The starting design is a 76-residue minibinder that lays its first helix and several strands against a DUF4188 domain-containing protein from Bacillaceae.

Target sequence: MKQIYAPPHTVLPDKPLTVFIIDMRVNKPLSVKNWFPVFKAMGPMIKELYENKDSGFYSLETMFGWKSIHLVQYWESEEKLFAYAHEDRHRKAWKTFMQLARRSTVAGIYHETYAVNSYEAIYANMPKFGLAKAAGHVPVTADTRQAAARMRASREQKTE

Starting binder: MTIEELTFDEFADRMRREASLDSPAAGAAVDKPDRVRIGMAFQASPDRWFVAIGDMDGGSEFYAISSPRLLEEVVQ

Co-folded model of the target and the binder:
């Protein structure tokens, strides 16, 4: 059972961060044989992310939209994300995805990568979620109550 | 409520015959380092859902979930 943290919590800006979003959309659900292989691959890929502790992977959240599954991934750096993505086992998975997407519009995919210079977060009545799960969290204090103050602290952590 | 386990081919066939392009969809996941399960469900009719589940080892499960007729039928 997940603990709910009633007092507001925030994330200290003391970890490097890259955010990677990858999504699979089932555009034509009736064409099961075409979209299910893409869907089936997600579980093993998530297992591998958690098992590879030296990869620079922090954590992920699985989210659902209309006909879509979003994986929001929190990484130490884009260099480590790209190194992971270039490993032979992951290149083969990407090739399979792109071949299926090229053949029809039954399944869609996209991804976005954000090399993050500064960040802030606030959580009220939440379990550890998202960035708090990836980087840890602390109770809000007077110095961290305002979003602008949290962002300034994050920018000040980034020297050079 | 009735839960019927399907093979992949039965799931694919039932989706094609009973669902529509506009069928509502829902998802849920268990996403822990030692347990990953991802489900996606499609509502073919008011009383019938079809569910596909993928797990962390590449396994899959498929279900047809049917509910008994609900309060609206009793009230009408």
């Amino acid at each position: 059972m997940k603990q709910i943290y009633a007092p507001p919590h925030t994330v200290l800006p003391d970890k490097p961060l890259t955010v990677f979003i990858i999504d699979m959309r089932v555009n034509k659900p009736l064409s099961v044989k075409n979209w299910f292989p893409v869907f089936k691959a997600m579980g093993p890929m998530i297992k591998e992310l958690y098992e590879n502790k030296d990869s620079g992977f922090y954590s992920l959240e699985t989210m659902f939209g209309w006909k879509s599954i979003h994986l929001v991934q929190y990484w130490e750096s884009e260099e480590k994300l790209f190194a992971y993505a270039h490993e032979d086992r992951h290149r083969k998975a990407w090739k399979t995805f792109m071949q299926l997407a090229r053949r029809s519009t039954v399944a869609g995919i996209y991804h976005e990568t954000y090399a993050v210079n500064s960040y802030e977060a606030i959580y009220a009545n939440m379990p550890k979620f998202g960035l708090a799960k990836a980087a840890g969290h602390v109770p809000v204090t007077a110095d961290t109550r305002q979003a602008a103050a949290r962002m300034r602290a994050s920018r000040e952590q980034k020297t050079e | 409520m009735t839960i019927e386990e399907l093979t992949f081919d039965e799931f694919a066939d039932r989706m094609r015959r009973e669902a529509s392009l506009d069928s509502p969809a829902a998802g849920a996941a268990v996403d822990k380092p030692d347990r990953v399960r991802i489900g996606m469900a499609f509502q073919a009719s008011p009383d019938r859902w079809f569910v596909a589940i993928g797990d962390m080892d590449g396994g899959s499960e498929f279900y047809a979930i049917s509910s008994p007729r609900l309060l609206e039928e009793v009230v009408q």

The binder's F8, F11, A12 and M15 gather around target V32, while its I38, M40 and F42 cover a hydrophobic patch that includes target W35, F39 and I69. At the edge, binder D57 forms a salt bridge with target K47. All structures and binding effects described here are computed, and none has been measured.

Each round makes substitutions in the reference, the best binder so far, which at first is the starting design.

Q: Binder M15 rests against target P29 and V32, V36 against target I46, and F42 against target P29 and W35. What does M15Y/V36G/F42V do?

A: It underperforms badly in silico, with no reliable placement on the target. Shrinking two hydrophobic side chains while enlarging another may spoil the fit, but their effects cannot be separated.

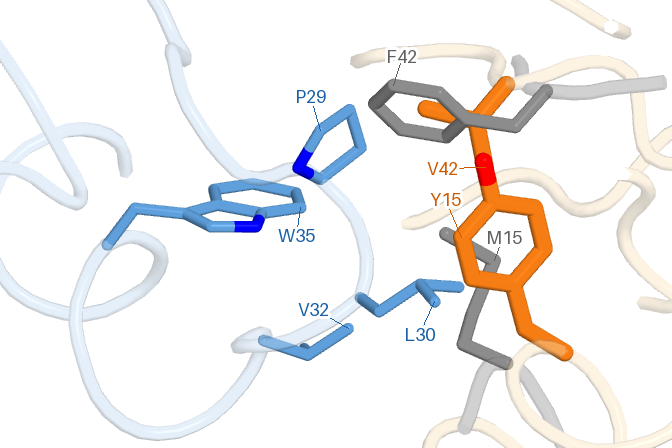
M15Y and F42V near target P29, V32 and W35, with old side chains gray, new ones orange and target residues blue. Only one of the repeated predictions is pictured each time, with dashes for its possible hydrogen bonds; only those that persist from model to model count as bonds in the text.

Q: Binder D9 grazes target K33, S20 grazes target L30, and A29 sits against target T62 and F64. How does D9E/S20E/A29L fare?

A: The modelled interaction gets much weaker, and the binder's position becomes uncertain. Leucine may be too big for the alanine's space, though either glutamate could also be responsible.

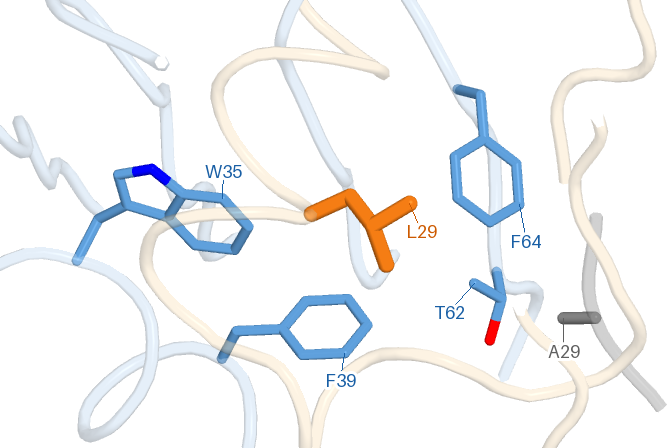
A29L, laid onto the earlier pose, with target F39, T62 and F64.

Q: Binder L21, in a loop, leans on target K28 and hydrogen-bonds through its backbone to target K67. What follows from L21→D?

A: The modelled interaction gets stronger, and this becomes the reference. D21 keeps both contacts, also meets target P29 and L30, and hydrogen-bonds to the L30 backbone. Aspartate can accept a bond from a backbone NH, which leucine's side chain cannot, and its charge probably suits the neighboring lysines.

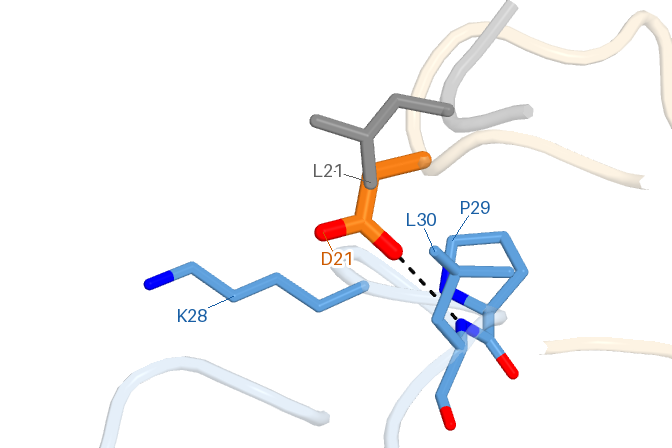
L21D beside target K28, P29 and L30.

Q: Binder F8 spans target V32, K33 and F36, R16 brushes target L30, and A26 lies against target F64. What about F8V/R16W/A26D?

A: The variant falls far behind in silico and cannot be placed with confidence. Plausibly, valine covers too little of the target helix, or aspartate is unwelcome beside an aromatic ring.

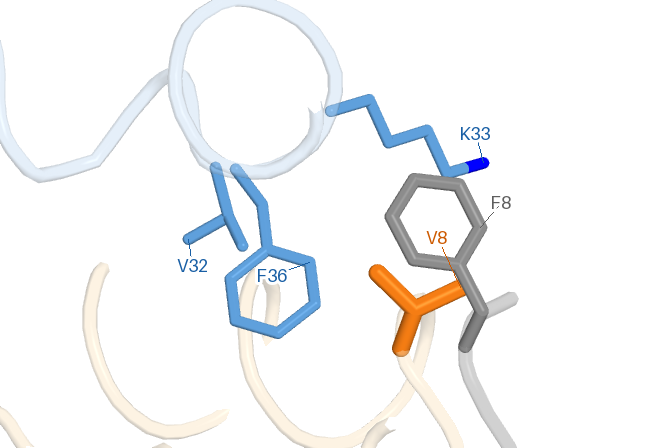
F8V with target V32, K33 and F36.

Q: Binder A19 skims target L30, V36 meets target I46, and I38 nestles among target F39, M42, I46 and I69. How does A19G/V36Y/I38Q compare?

A: It underperforms by a wide margin in silico, leaving no dependable pose. A polar glutamine in such greasy surroundings is one suspect, and the bulk of tyrosine is another.

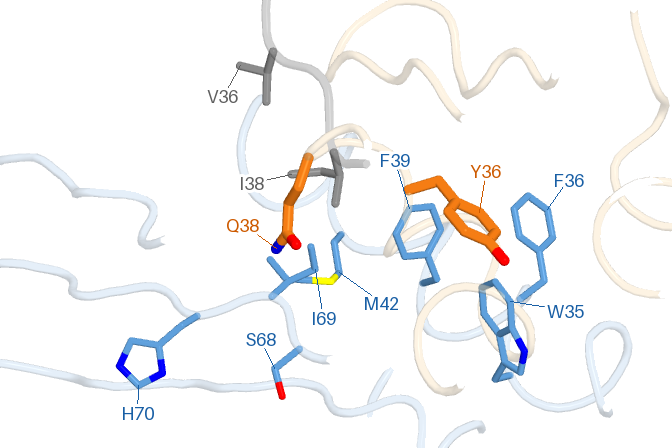
I38Q and V36Y, laid onto the earlier pose, with target F39, M42 and I69.

Q: Binder A28, in the second strand, makes only glancing contact with target I69. Does A28→S matter?

A: The modelled interaction holds about level, so the reference stays. S28 lightly touches target F64 instead, suggesting that either small side chain fits.

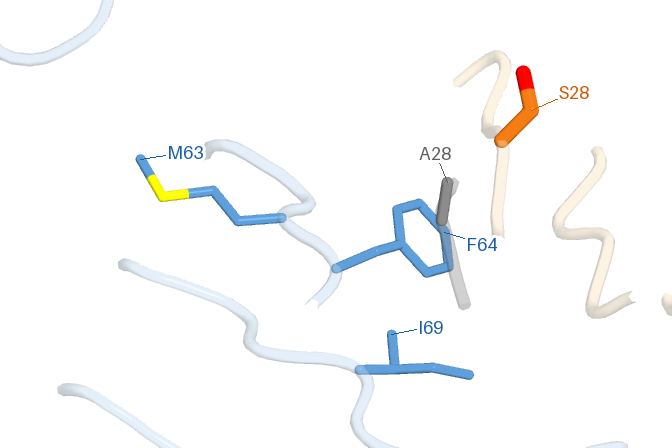
A28S near target M63, F64 and I69.

Q: Binder R14, in the first helix, has no lasting contact with the target. What does R14→L bring?

A: Essentially no change in silico, and it is set aside. Leucine also stays clear of the target, which probably explains the indifference.

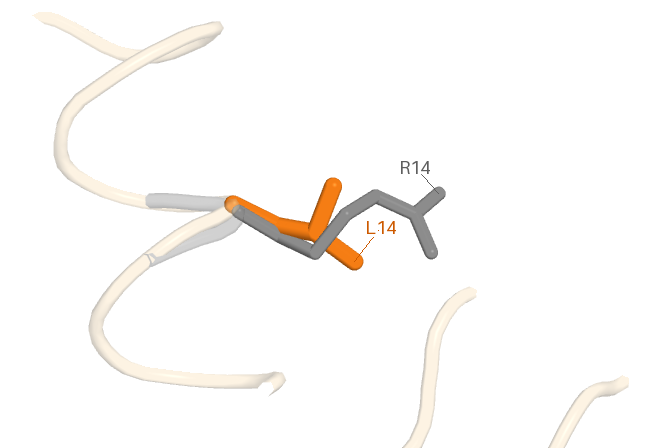
R14L, with no target residue close enough to draw.

Q: Binder A19 skims target L30, F42 lies against target V26, P29 and W35, and D57 pairs with target K47. What happens with A19L/F42I/D57E?

A: The modelled interaction gets far weaker. L19 still only skims the target and E57 keeps the salt bridge, but I42 has no stable contact, and binder F11 loses target W35. That points toward the missing aromatic ring, without isolating it.

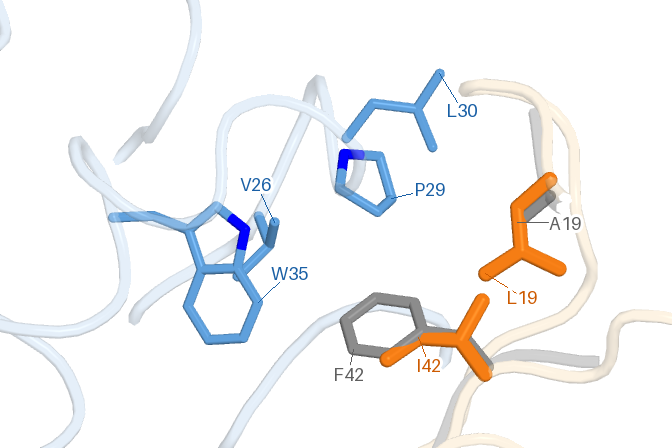
F42I and A19L with target V26, P29, L30 and W35.

Q: Binder F11 contacts target V32 and W35, A12 contacts target V32, and R16 brushes target L30. Where does F11L/A12K/R16N land?

A: It underperforms the reference in silico. K12 still meets target V32 and N16 hydrogen-bonds to the target L30 backbone, but L11 loses W35 and only grazes V32. The lost aromatic packing may outweigh the new bond.

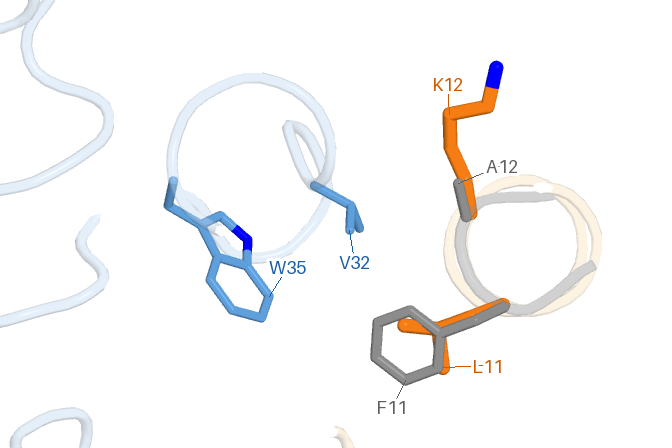
F11L and A12K with target V32 and W35.

Q: Binder R16 brushes target L30, G27 shares a backbone hydrogen bond with target G65, and A29 both touches target T62 and bonds to it through the backbone. What comes of R16I/G27L/A29Q?

A: A much weaker modelled interaction results. I16 still brushes target L30, L27 merely grazes target F64, and Q29 has no steady partner. Binder D9 gains a salt bridge to target K33, but binder F11, M40 and F42 all lose contacts. Larger side chains may keep the strand from approaching closely enough for its backbone bonds.

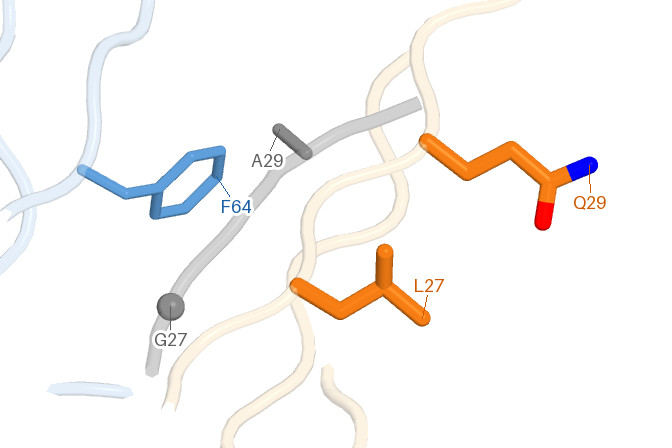
G27L and A29Q near target F64, with the old binder laid onto the new pose.

Q: Binder R14 and R69, the latter in the second helix, make no regular target contact, and A28 glances off target I69. How does R14L/A28S/R69E do?

A: It outperforms the reference in silico and replaces it, carrying all three substitutions forward. S28 lightly touches target F64, while L14 and E69 remain off the interface, so the contacts do not explain the gain. R14→L and A28→S were each neutral alone, leaving R69→E or the combination as candidates. A more negative binder might suit this lysine-rich site.

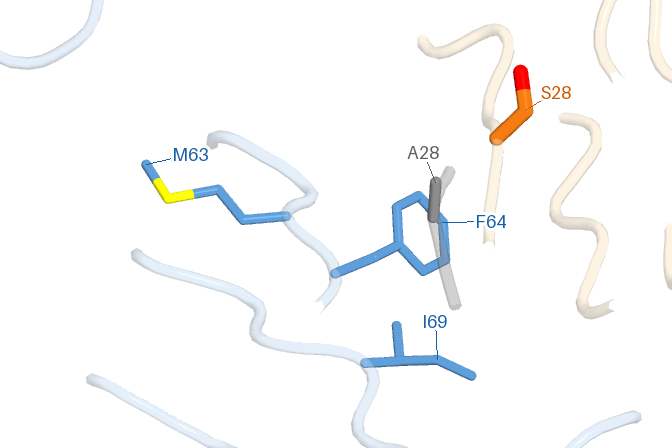
A28S with target M63, F64 and I69.

Q: Binder G27 now grazes target F64, P33 rests on target Y50, and the G58 backbone hydrogen-bonds to target K40. What is the effect of G27I/P33I/G58D?

A: The modelled interaction gets drastically weaker, and no trustworthy pose emerges. Glycine and proline often set the shape of a chain, so replacing them may distort the binder.

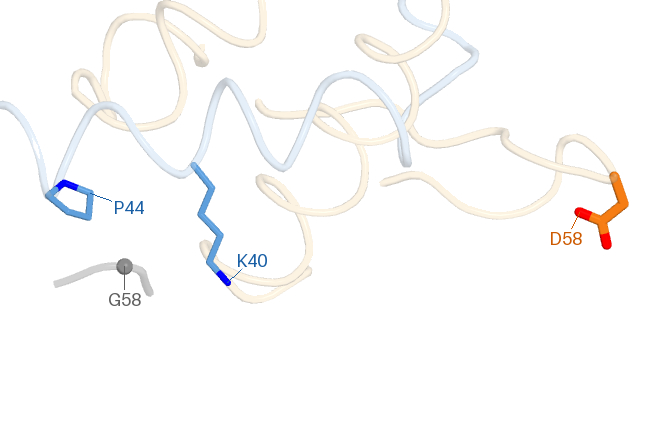
G58D, laid onto the earlier pose, with target K40 and P44.

Q: Binder R16 brushes target L30, F42 covers target V26, P29 and W35, and A52 touches target F36. What does R16G/F42G/A52L produce?

A: It underperforms severely in silico, and the binder shifts. G16 stays near target L30, G42 only grazes target W66, and L52 meets target W35 and F39. Binder D21 gains a salt bridge to target K67 but loses K28 and P29, while binder F11 loses target V32. Removing the ring and adding bulk elsewhere probably reshapes the binding face.

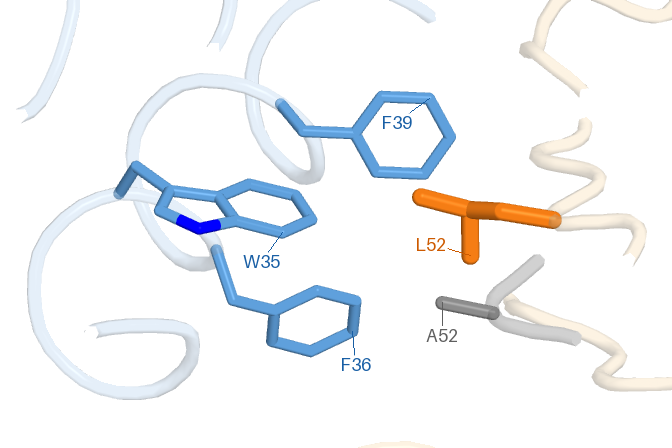
A52L with target W35, F36 and F39.

Q: Binder R16 has only its light contact with target L30. What about R16→Q alone?

A: The variant roughly ties in silico, and the reference stands. Q16 touches the same residue just as lightly, so the arginine's charge seems dispensable.

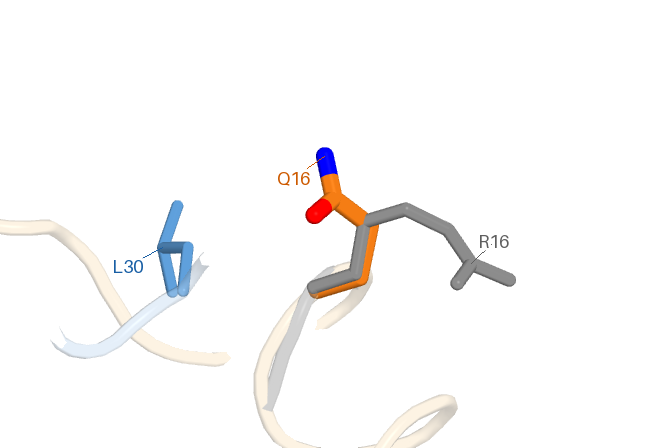
R16Q beside target L30.

Q: Binder M15 meets target P29 and V32, F42 meets target V26, P29 and W35, and F62 meets target F36. How does M15I/F42Y/F62R turn out?

A: The modelled interaction gets far weaker, with no credible placement. A branched side chain, a hydroxyl and a positive charge all arrive at hydrophobic contacts, and any could be the cause.

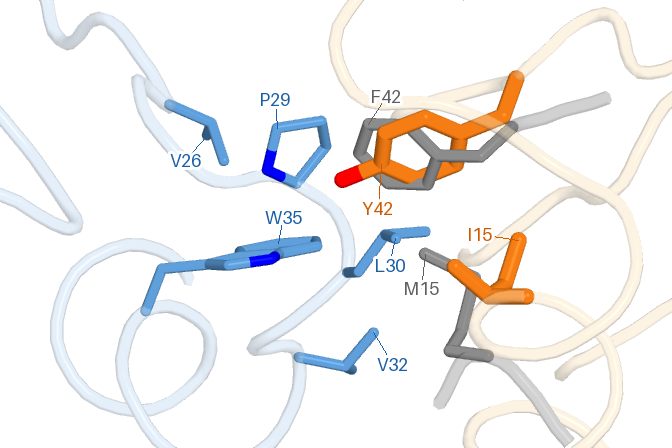
F42Y and M15I with target V26, P29, V32 and W35.

Q: Binder F8 lies across target V32, K33 and F36. What does F8→Y change?

A: Very little in silico, and phenylalanine stays. Y8 keeps target V32 and F36 but not K33, suggesting that either ring supplies the packing that matters.

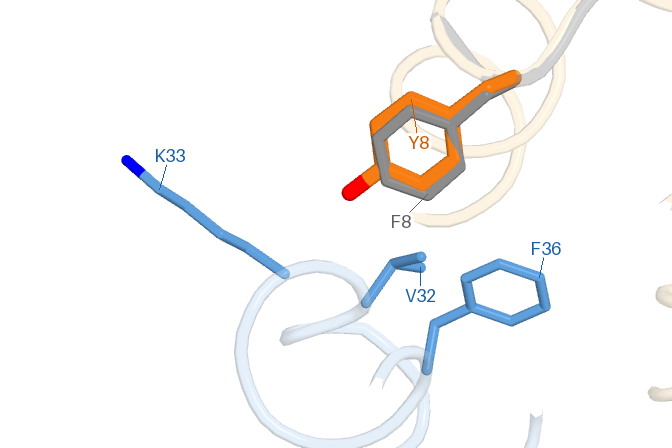
F8Y with target V32, K33 and F36.

Q: Binder R16 still just brushes target L30. How does R16→L perform?

A: The modelled interaction gets weaker. L16 presses more firmly against target L30 and binder P24 gains target W66, but binder V36 loses target Y50. The tighter contact may tilt the binder, though the contacts give no clear explanation.

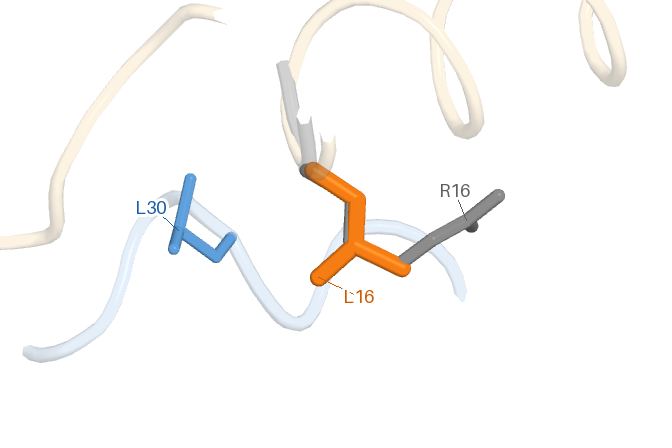
R16L beside target L30.

Q: And R16→A, at that same light contact with target L30?

A: The modelled interaction is about unchanged, and arginine is kept. A16 still grazes target L30, while binder I38 loses target I69 at no evident cost. A long side chain appears unnecessary here.

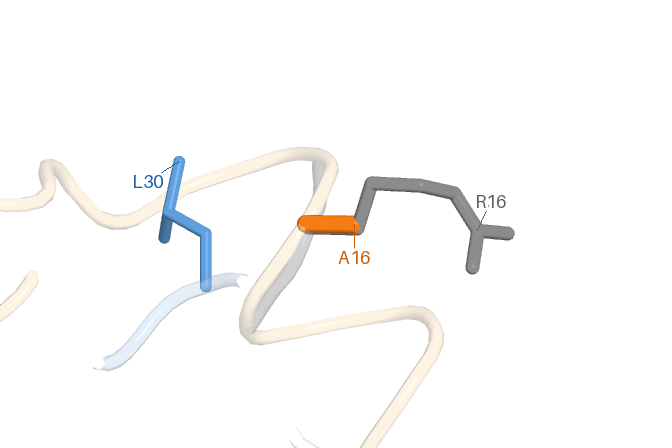
R16A beside target L30.

The best design overall carries R14L/L21D/A28S/R69E. It far outperforms the start in silico, and its interface is predicted with confidence.

Final binder: MTIEELTFDEFADLMRREASDDSPAAGSAVDKPDRVRIGMAFQASPDRWFVAIGDMDGGSEFYAISSPELLEEVVQ

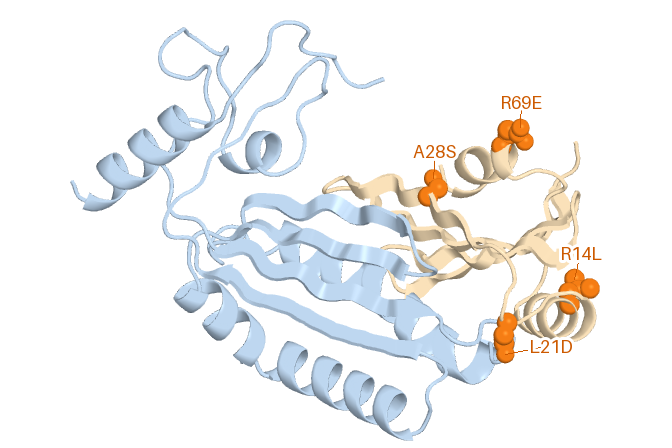
The final complex, with the target pale blue, the binder pale orange and side chains that differ from the start as orange spheres.

The predictions favor a hydrophobic face with polar anchors at its rim. Binder positions 8, 11, 42 and 62 present aromatic rings to target V32, W35 and F36, with tyrosine tolerated at 8. Binder M15 covers target P29 and V32, and binder V36, I38 and M40 supply nonpolar bulk against target F39, I46 and I69. The clearest single predicted gain is aspartate at binder position 21, bonded to the target L30 backbone. Binder D31 bonds to target Y50 and T62, and binder D57 pairs with target K47.

The predictions also favor keeping binder positions 27 to 29 small. They discourage shrinking the aromatic side chains, putting polar groups into the hydrophobic patch, and replacing binder P33 or G58, although those warnings rest on combined substitutions. Binder position 16 accepts arginine, glutamine or alanine, but leucine weakens the modelled interaction despite making closer contact.